# Editing a minibinder against 2-(R)-hydroxypropyl-CoM dehydrogenase

The target is 2-(R)-hydroxypropyl-CoM dehydrogenase from Clostridium, possibly just one domain of it. Its site combines an exposed strand with neighboring helices. The 65-residue binder lays its first strand alongside the target's and rests its second helix nearby.

Target sequence: MNALPIAGENEGIGYFIAKQWLENGNYVSVLDLNYDNIDELKKAYSKTLLTFKCDACDLETVKMAVNNTSAQFGSINYAVHNACLCLFKGFEEHTIEDFDRVIDVNFHGAINLTKAVLPIMKTQR

Starting binder: MSKHRLIFLTIIPDPEGVQSFPARSIEELRRLLERRLRETDNPDEKEILRVILAALDEAEEARRR

Modelled complex:
């Protein structure tokens, strides 16, 4: 039984990663700002799925979510950051802040998750 | 496929084994993950890669709905 923290958008690939991990009899925690899209999984896996309202760019919030995951499920052996740079509008319709935010989530989100989980993985004895 | 999409998947199968997969589409991501699955000797990495590949298949099927 392995707990999997998943950070990133839960509307696409991240949702199905969570679903597959849970179907294999494992534990999942989802770190996302909006987890309404995963209500179906929460109902089906109420004891093995945790959700945290979490901005991946906020290291302290990511650390808190990861620590709670470890406390509830006992260990963390894997983590996944699923980021998507999604420019769905025309270039002129996006602000510079839109681009900055997508880059921040895609890049700093992966760094923050890694910084949060590695100490736990190293000290799991 | 969504147009103008950049996917950046990062897996952490152990404390020293961080792997990132930048891709422009789910199809390209699948090819990168399949290559990594063939190359790695780490059974934990193989396990998470197989799960992700299955998730990609399910995501593609759902999109066709």
């Amino acid at each position: 039984m392995n707990a999997l923290p998943i950070a990133g958008e839960n509307e696409g690939i991240g949702y199905f990663i969570a679903k597959q991990w849970l179907e294999n009899g494992n534990y999942v925690s989802v770190l996302d700002l909006n987890y309404d899209n995963i209500d179906e999984l929460k109902k089906a896996y109420s004891k093995t799925l945790l959700t945290f309202k979490c901005d991946a760019c906020d290291l302290e919030t990511v650390k808190m979510a990861v620590n709670n995951t470890s406390a509830q499920f006992g260990s963390i052996n894997y983590a996944v950051h699923n980021a998507c740079l999604c420019l769905f509008k025309g270039f002129e319709e996006h602000t510079i802040e839109d681009f900055d935010r997508v880059i921040d989530v895609n890049f700093h989100g992966a760094i923050n998750l890694t910084k949060a989980v590695l100490p736990i993985m190293k000290t799991q004895r | 496929m969504s147009k103008h999409r950049l996917i950046f998947l990062t897996i952490i199968p152990d404390p020293e084994g961080v792997q990132s997969f930048p891709a422009r589409s789910i199809e390209e991501l699948r090819r990168l993950l399949e290559r990594r699955l063939r190359e790695t000797d780490n059974p934990d990495e193989k396990e998470i890669l197989r799960v992700i590949l299955a998730a990609l298949d399910e995501a593609e099927e759902a999109r066709r709905r």

All structures and binding effects here are model predictions, and experiments might show something different. Each candidate is compared with the template, the best design so far. Edits always refer to binder residues.

## S2->Y, L6->F, A55->R, A59->S

In the starting binder, S2 grazes target F88 and L6 pairs with target L85. On the second helix, A55 meets target F16 and I17, and A59 meets F16.

The predicted effect is strongly negative, and the candidate cannot be placed reliably. Arginine may be too large for alanine's hydrophobic niche, though any of the edits could contribute.

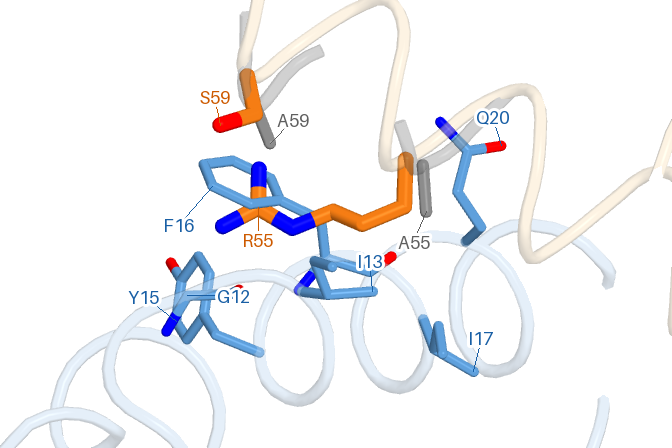
A55->R and A59->S overlaid on the earlier pose near target I13, F16 and I17, with old side chains gray, new ones orange and target residues blue. The close-ups each come from a single predicted structure, whose polar contacts are dashed; only those that persist from model to model count as bonds in the text.

## S2->I, L6->Y, E47->M

S2 and L6 start as above, while E47 lies against target W21 and hydrogen-bonds to Y78.

This candidate outperforms in silico and becomes the template. Y6 keeps the strand pairing, reaches target L87 and V102, and adds a backbone hydrogen bond to N106. M47 contacts both target rings, W21 and Y78. Better hydrophobic coverage at either position could explain the gain.

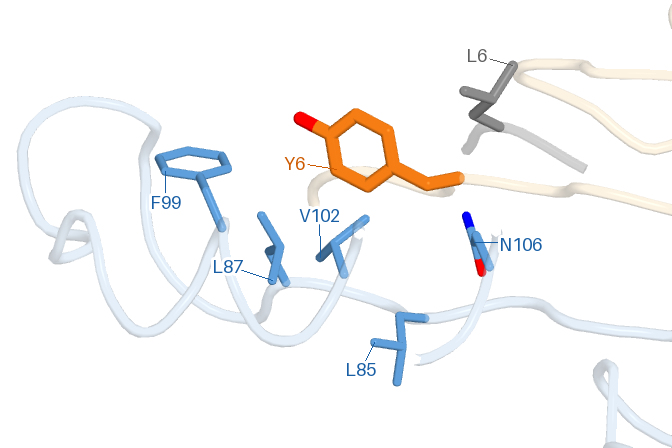
L6->Y beside target L85, L87, V102 and N106.

## I2->V, F8->W, V18->M, I48->K

I2 and V18 brush target F88 and T114, respectively. F8 contacts target N106, F107 and A110, and I48 nestles among target L4, W21, Y78 and V80.

Together these edits are predicted to impair binding severely. M18 gains target A110 while W8 loses it, and K48 gives up target L4 and V80. Putting a charge in that hydrophobic cluster is a likely cost.

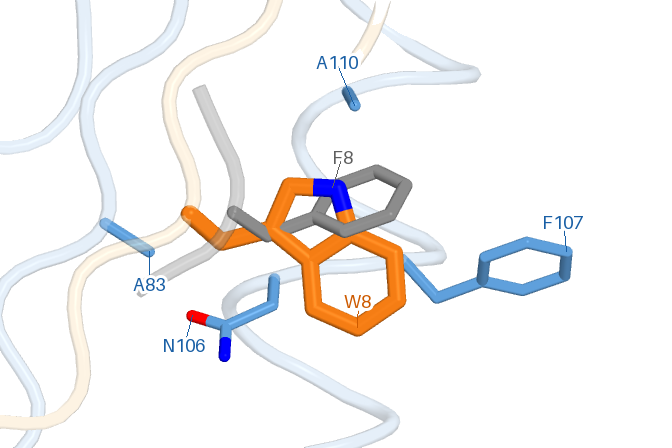
F8->W near target A83, N106, F107 and A110.

## I2->N, R5->E, D14->A

R5 forms a salt bridge with target E11 and contacts C84. I2 and D14 only skim target F88 and M121.

The predicted effect is negative. A14 gains a backbone hydrogen bond with target N77, but E5 loses the salt bridge and Y6 loses several contacts. Reversing the charge near the target's glutamate probably hurts.

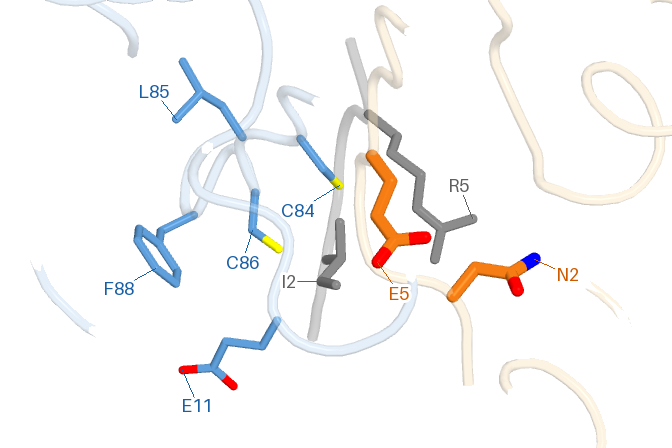
R5->E and I2->N with target E11, C84 and F88.

## Y6->F, P15->E, E16->D

Y6 contacts target L87 and V102, P15 rests on target M121 and K122, and E16 grazes K122.

Predicted binding is essentially unchanged, so the template stays. F6 reproduces tyrosine's contacts, suggesting that the hydroxyl is dispensable. E15 trades target M121 for a salt bridge with R125, without a net benefit to the candidate.

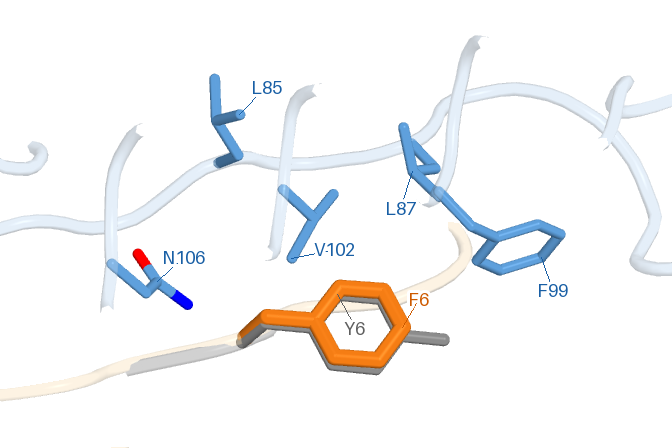
Y6->F among target L85, L87, V102 and N106.

## F8->S, D44->A, M47->I

F8 pairs with target A83 and contacts N106, F107 and A110. D44 hydrogen-bonds to target Y78, and M47 lies against W21 and Y78.

The set is predicted to improve binding, and all three edits carry forward. S8 keeps the backbone pairing and the contact with target N106. A44 and I47 present nonpolar surfaces to target Y78, which binder P13 now also reaches. Removing a charge beside that ring may help, but no edit is isolated.

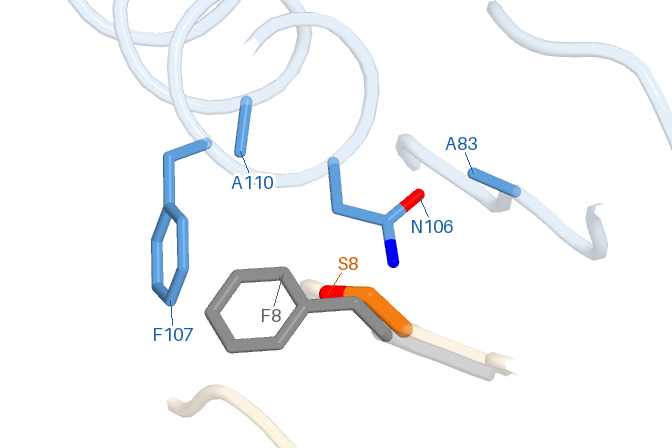
F8->S beside target A83, N106, F107 and A110.

## I2->N, R5->E, P13->I

I2 skims target L87 to K89, R5 holds its salt bridge with target E11, and P13 leans on target Y78.

The candidate underperforms badly in silico. The strand slips by one residue: binder I13 takes over I12's hydrophobic pocket, and binder I11 pairs with target H81. The salt bridge and the backbone bonds of H4 and S8 disappear, suggesting that the shifted register fits poorly.

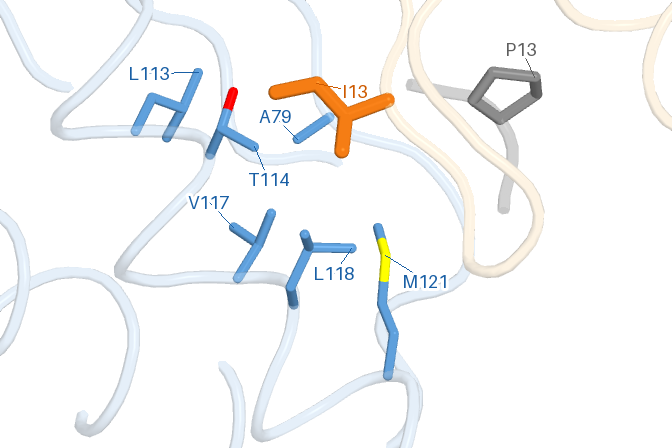
P13->I near target A79, L113, V117 and M121, with the old binder overlaid on the new pose.

## I2->M, V18->G, A62->Q

All three original residues touch the target lightly: I2 around its F88, V18 at its T114 and A62 at its F16.

The predicted effect is sharply negative. Q62 gains a firmer contact with target F16, while Y6, I7 and S8 each lose one. Glycine may loosen the binder's second strand, though the contacts do not establish a cause.

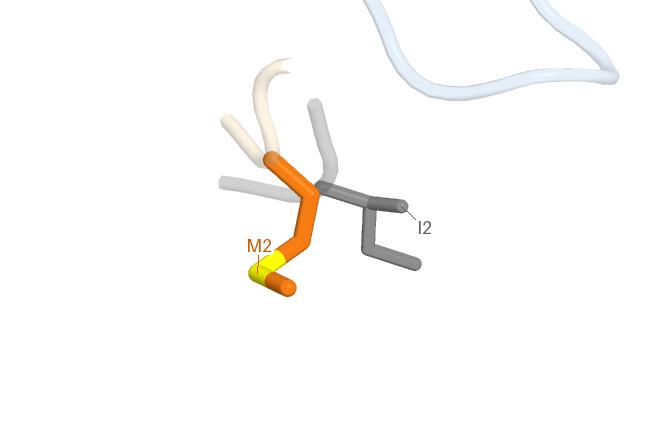
I2->M, with no target residue close enough to draw.

## I2->E, K3->E, R5->P, E58->Q

I2 and K3 lie by target F88. R5 and E58 form salt bridges with target E11 and K19, respectively, and E58 also sits near the like-charged target E23.

These edits are predicted to impair binding. Q58 keeps a hydrogen bond to target Q20, but both salt bridges vanish. Their loss plausibly outweighs any relief from repulsion.

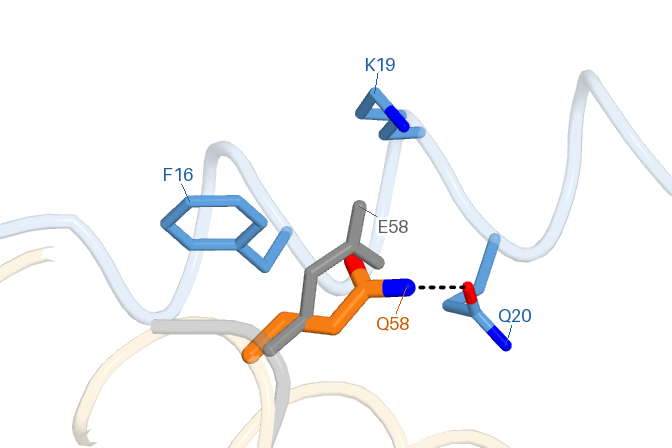
E58->Q beside target F16, K19 and Q20.

## R5->M, L9->F, V51->A, L56->V

R5 bridges to target E11, while L9, V51 and L56 contact target N82, W21 and I13, respectively.

In silico, this candidate underperforms by a wide margin. F9 reaches target I13, I17 and V80, but the salt bridges from positions 5 and 58 are lost. A larger ring combined with smaller helix side chains may disturb how the helix seats.

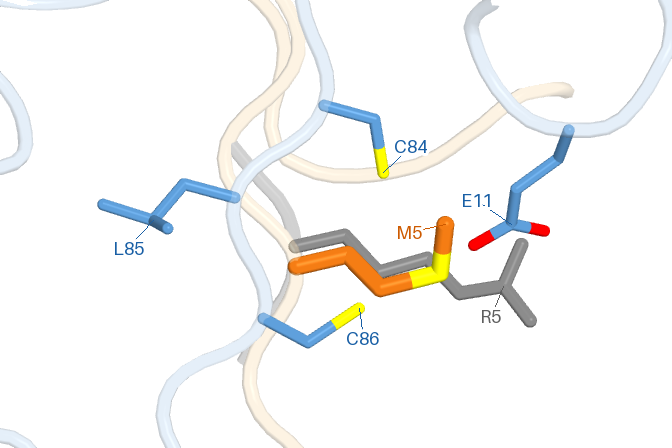
R5->M near target E11, C84 and C86.

## I2->N, D14->A, A59->L

I2 brushes the target loop around F88, D14 grazes target M121, and A59 contacts target F16.

The predicted effect is negative. A14 bonds to target N77 through the backbone, and L59 spreads across target G12, I13 and F16. However, binder H4 loses its pairing with target L87, so fraying at that end may cancel the gains.

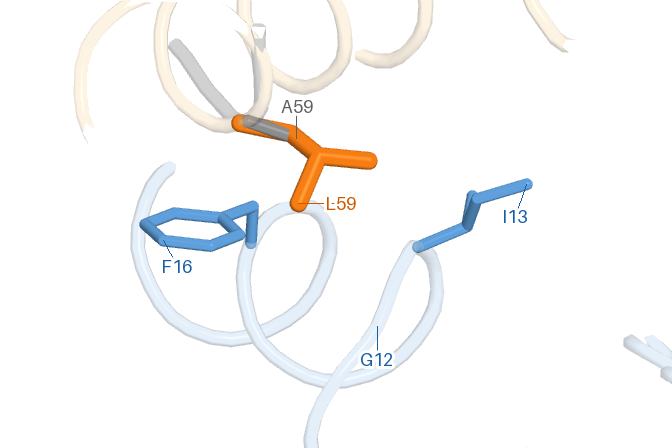
A59->L against target G12, I13 and F16.

## I2->N, P13->I, D14->A, A59->L

The same three edits now join a replacement of P13, which rests on target Y78.

This combination outperforms in silico and becomes the template. Binder I13 stays on target Y78, A14 pairs with N77, and H4 keeps its bond to L87. Binder E16 also gains a salt bridge with target K122.

Only P13->I separates this candidate from the previous one, so it makes the difference in this background. Isoleucine probably suits the strand better than proline, provided the register holds.

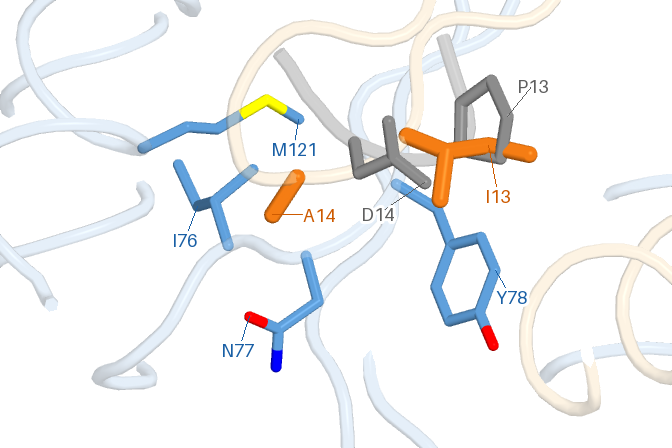
P13->I and D14->A beside target N77, Y78 and M121.

## M1->H, R5->E, I26->V

M1 makes no lasting contact, R5 bridges to target E11, and I26, on the first helix, touches target I13.

A large loss of binding is predicted. E5 and V26 both disengage, and the strand slips, with binder I7 and L9 taking the partners of Y6 and S8. This second slip with glutamate at position 5 suggests that arginine helps set the register.

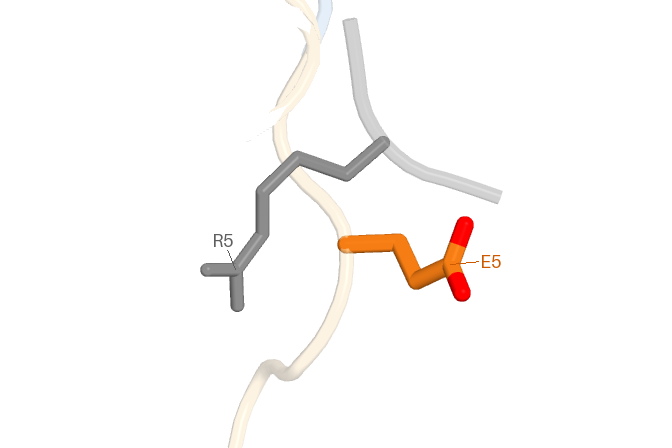
R5->E with the old binder overlaid on the new pose and no target residue close enough to draw.

## R5->D, A55->L, R63->H

R5 contacts target E11 and C84, A55 fits against target F16 and I17, and R63 grazes target E11.

The predicted effect is strongly negative, with no trustworthy placement of the binder. Charge reversal at position 5 and crowding at 55 are both plausible causes.

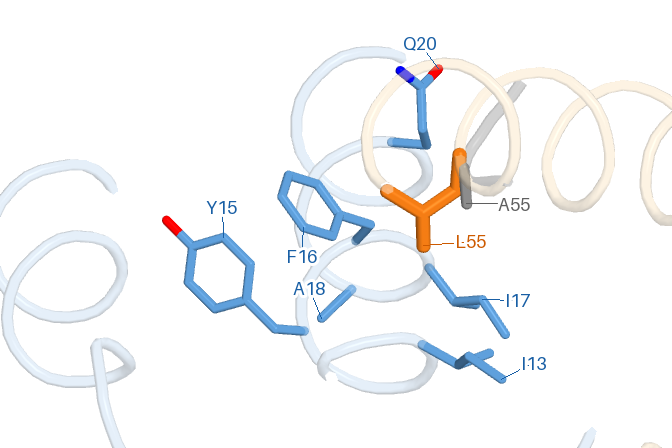
A55->L overlaid on the earlier pose near target F16, I17 and Q20.

## Y6->R, I7->P, I48->M, L59->A

Y6 pairs with target L85, and I7 skims target C84. I48 contacts target W21 and Y78, while L59 covers target G12 and F16.

The candidate underperforms in silico. M48 adds target L4, but R6 disengages and A59 loses target G12. Proline lacks a backbone hydrogen-bond donor and may distort the strand.

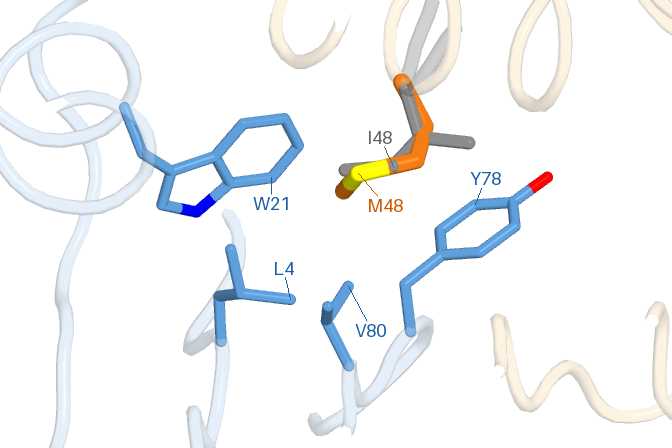
I48->M among target L4, W21, Y78 and V80.

## P15->I, V18->H, A55->L

P15 rests on target R125, V18 brushes target T114, and A55 faces target F16 and I17.

Binding is predicted to suffer greatly, and the complex's geometry is uncertain. Every candidate that enlarges A55 has behaved this way, which points to limited room there, although other edits always accompany it.

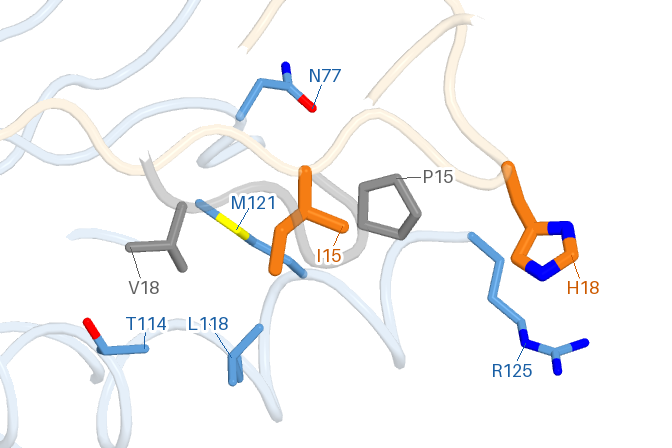
P15->I and V18->H near target T114, M121 and R125.

## I7->E, I12->N, V18->I, I52->V

I12 fills a pocket formed by target A79, L113, T114, V117 and M121. I7 and V18 touch lightly near target C84 and T114, and I52 meets target I17.

The predicted effect is negative. N12 hydrogen-bonds to target T114 but loses L113 and M121, probably a poor trade in a hydrophobic pocket. E7 also lands near the like-charged target E9.

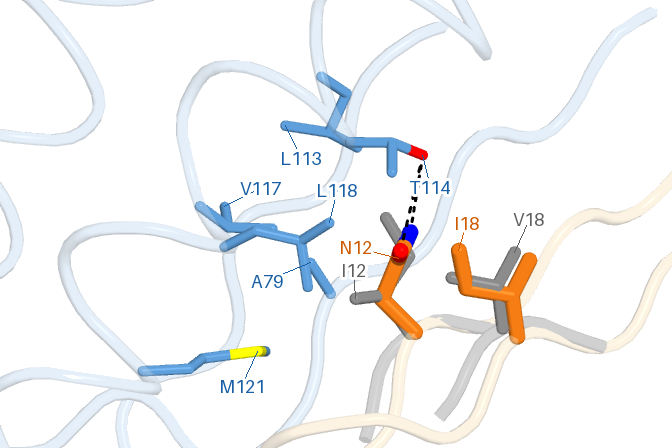
I12->N and V18->I with target L113, T114, V117 and M121.

## H4->F, R5->E, Y6->L, A44->S

H4 and Y6 pair with target L87 and L85, R5 bridges to target E11, and A44 rests on target Y78.

These changes are predicted to impair binding. Both backbone pairings and the salt bridge disappear, suggesting that this end of the strand peels away. S44 retains only a backbone hydrogen bond to target Y78.

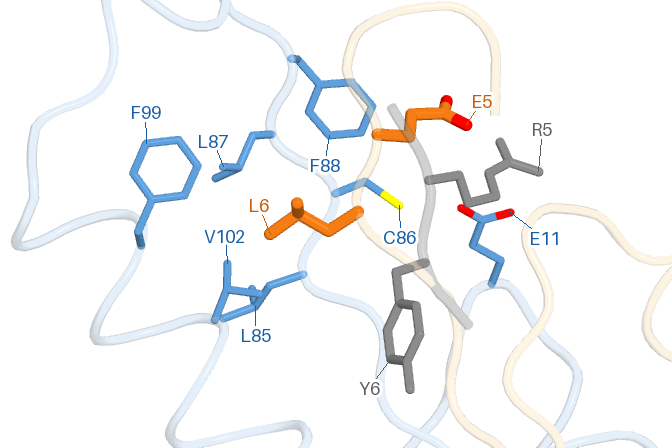
Y6->L and R5->E near target E11, L85 and L87.

## L9->A, I12->M, E16->P, E58->Q

L9 contacts target N82, and I12 occupies its pocket. E16 and E58 form salt bridges with target K122 and K19.

The candidate underperforms heavily in silico. A9 keeps only faint contacts, M12 swaps target M121 for V80, and both salt bridges are gone. Looser packing and lost charge pairing probably add up.

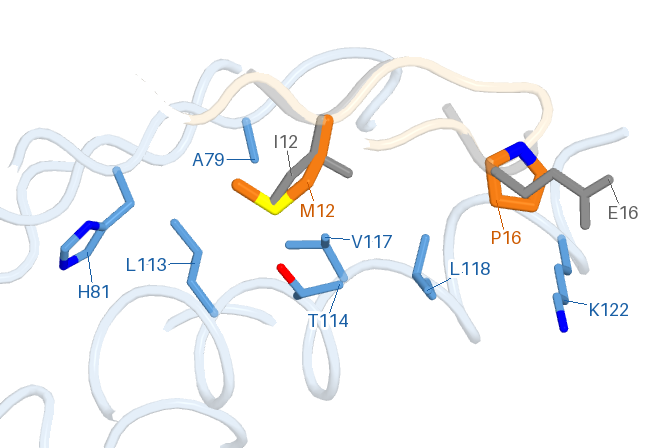
I12->M and E16->P near target A79, V117, L118 and K122.

## What the target favors

The best design carries S2->N, L6->Y, F8->S, P13->I, D14->A, D44->A, E47->I and A59->L. It far outperforms the starting binder in silico, with a confidently predicted interface.

Final binder: MNKHRYISLTIIIAPEGVQSFPARSIEELRRLLERRLRETDNPAEKIILRVILAALDELEEARRR

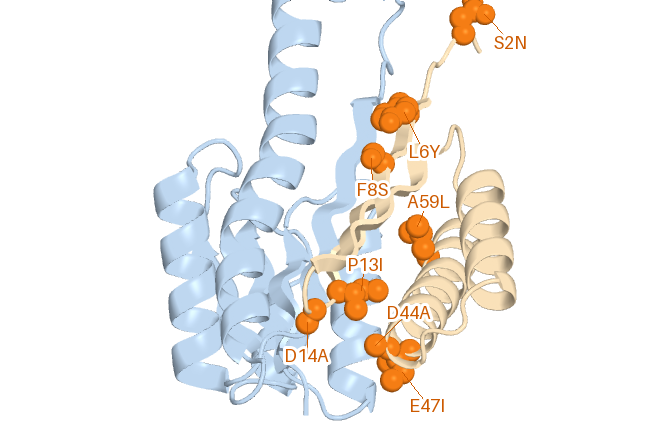
The final complex, with the target pale blue, the binder pale orange and side chains that differ from the start as orange spheres.

The predictions favor an unbroken strand pairing, with binder positions 4, 6, 8, 10, 12 and 14 bonded to target L87, L85, A83, H81, A79 and N77. Along it, they favor an aromatic ring at 6, isoleucine in the pocket at 12 and isoleucine against target Y78 at 13. Serine suffices at 8.

On the binder's second helix, they favor nonpolar side chains at 44, 47, 48 and 51 around target W21 and Y78, and at 52, 55, 56 and 59 along target I13, F16 and I17. Position 55 appears to need a small residue, while 59 accepts leucine. Binder R5, E16 and E58 supply complementary charges for target E11, K122 and K19.

Since edits come in groups, most single-position preferences remain inferences. The predictions argue against acidic residues at 5, bulk at 55, polar or charged residues at 12 and 48, and changes that fray or shift the paired strand.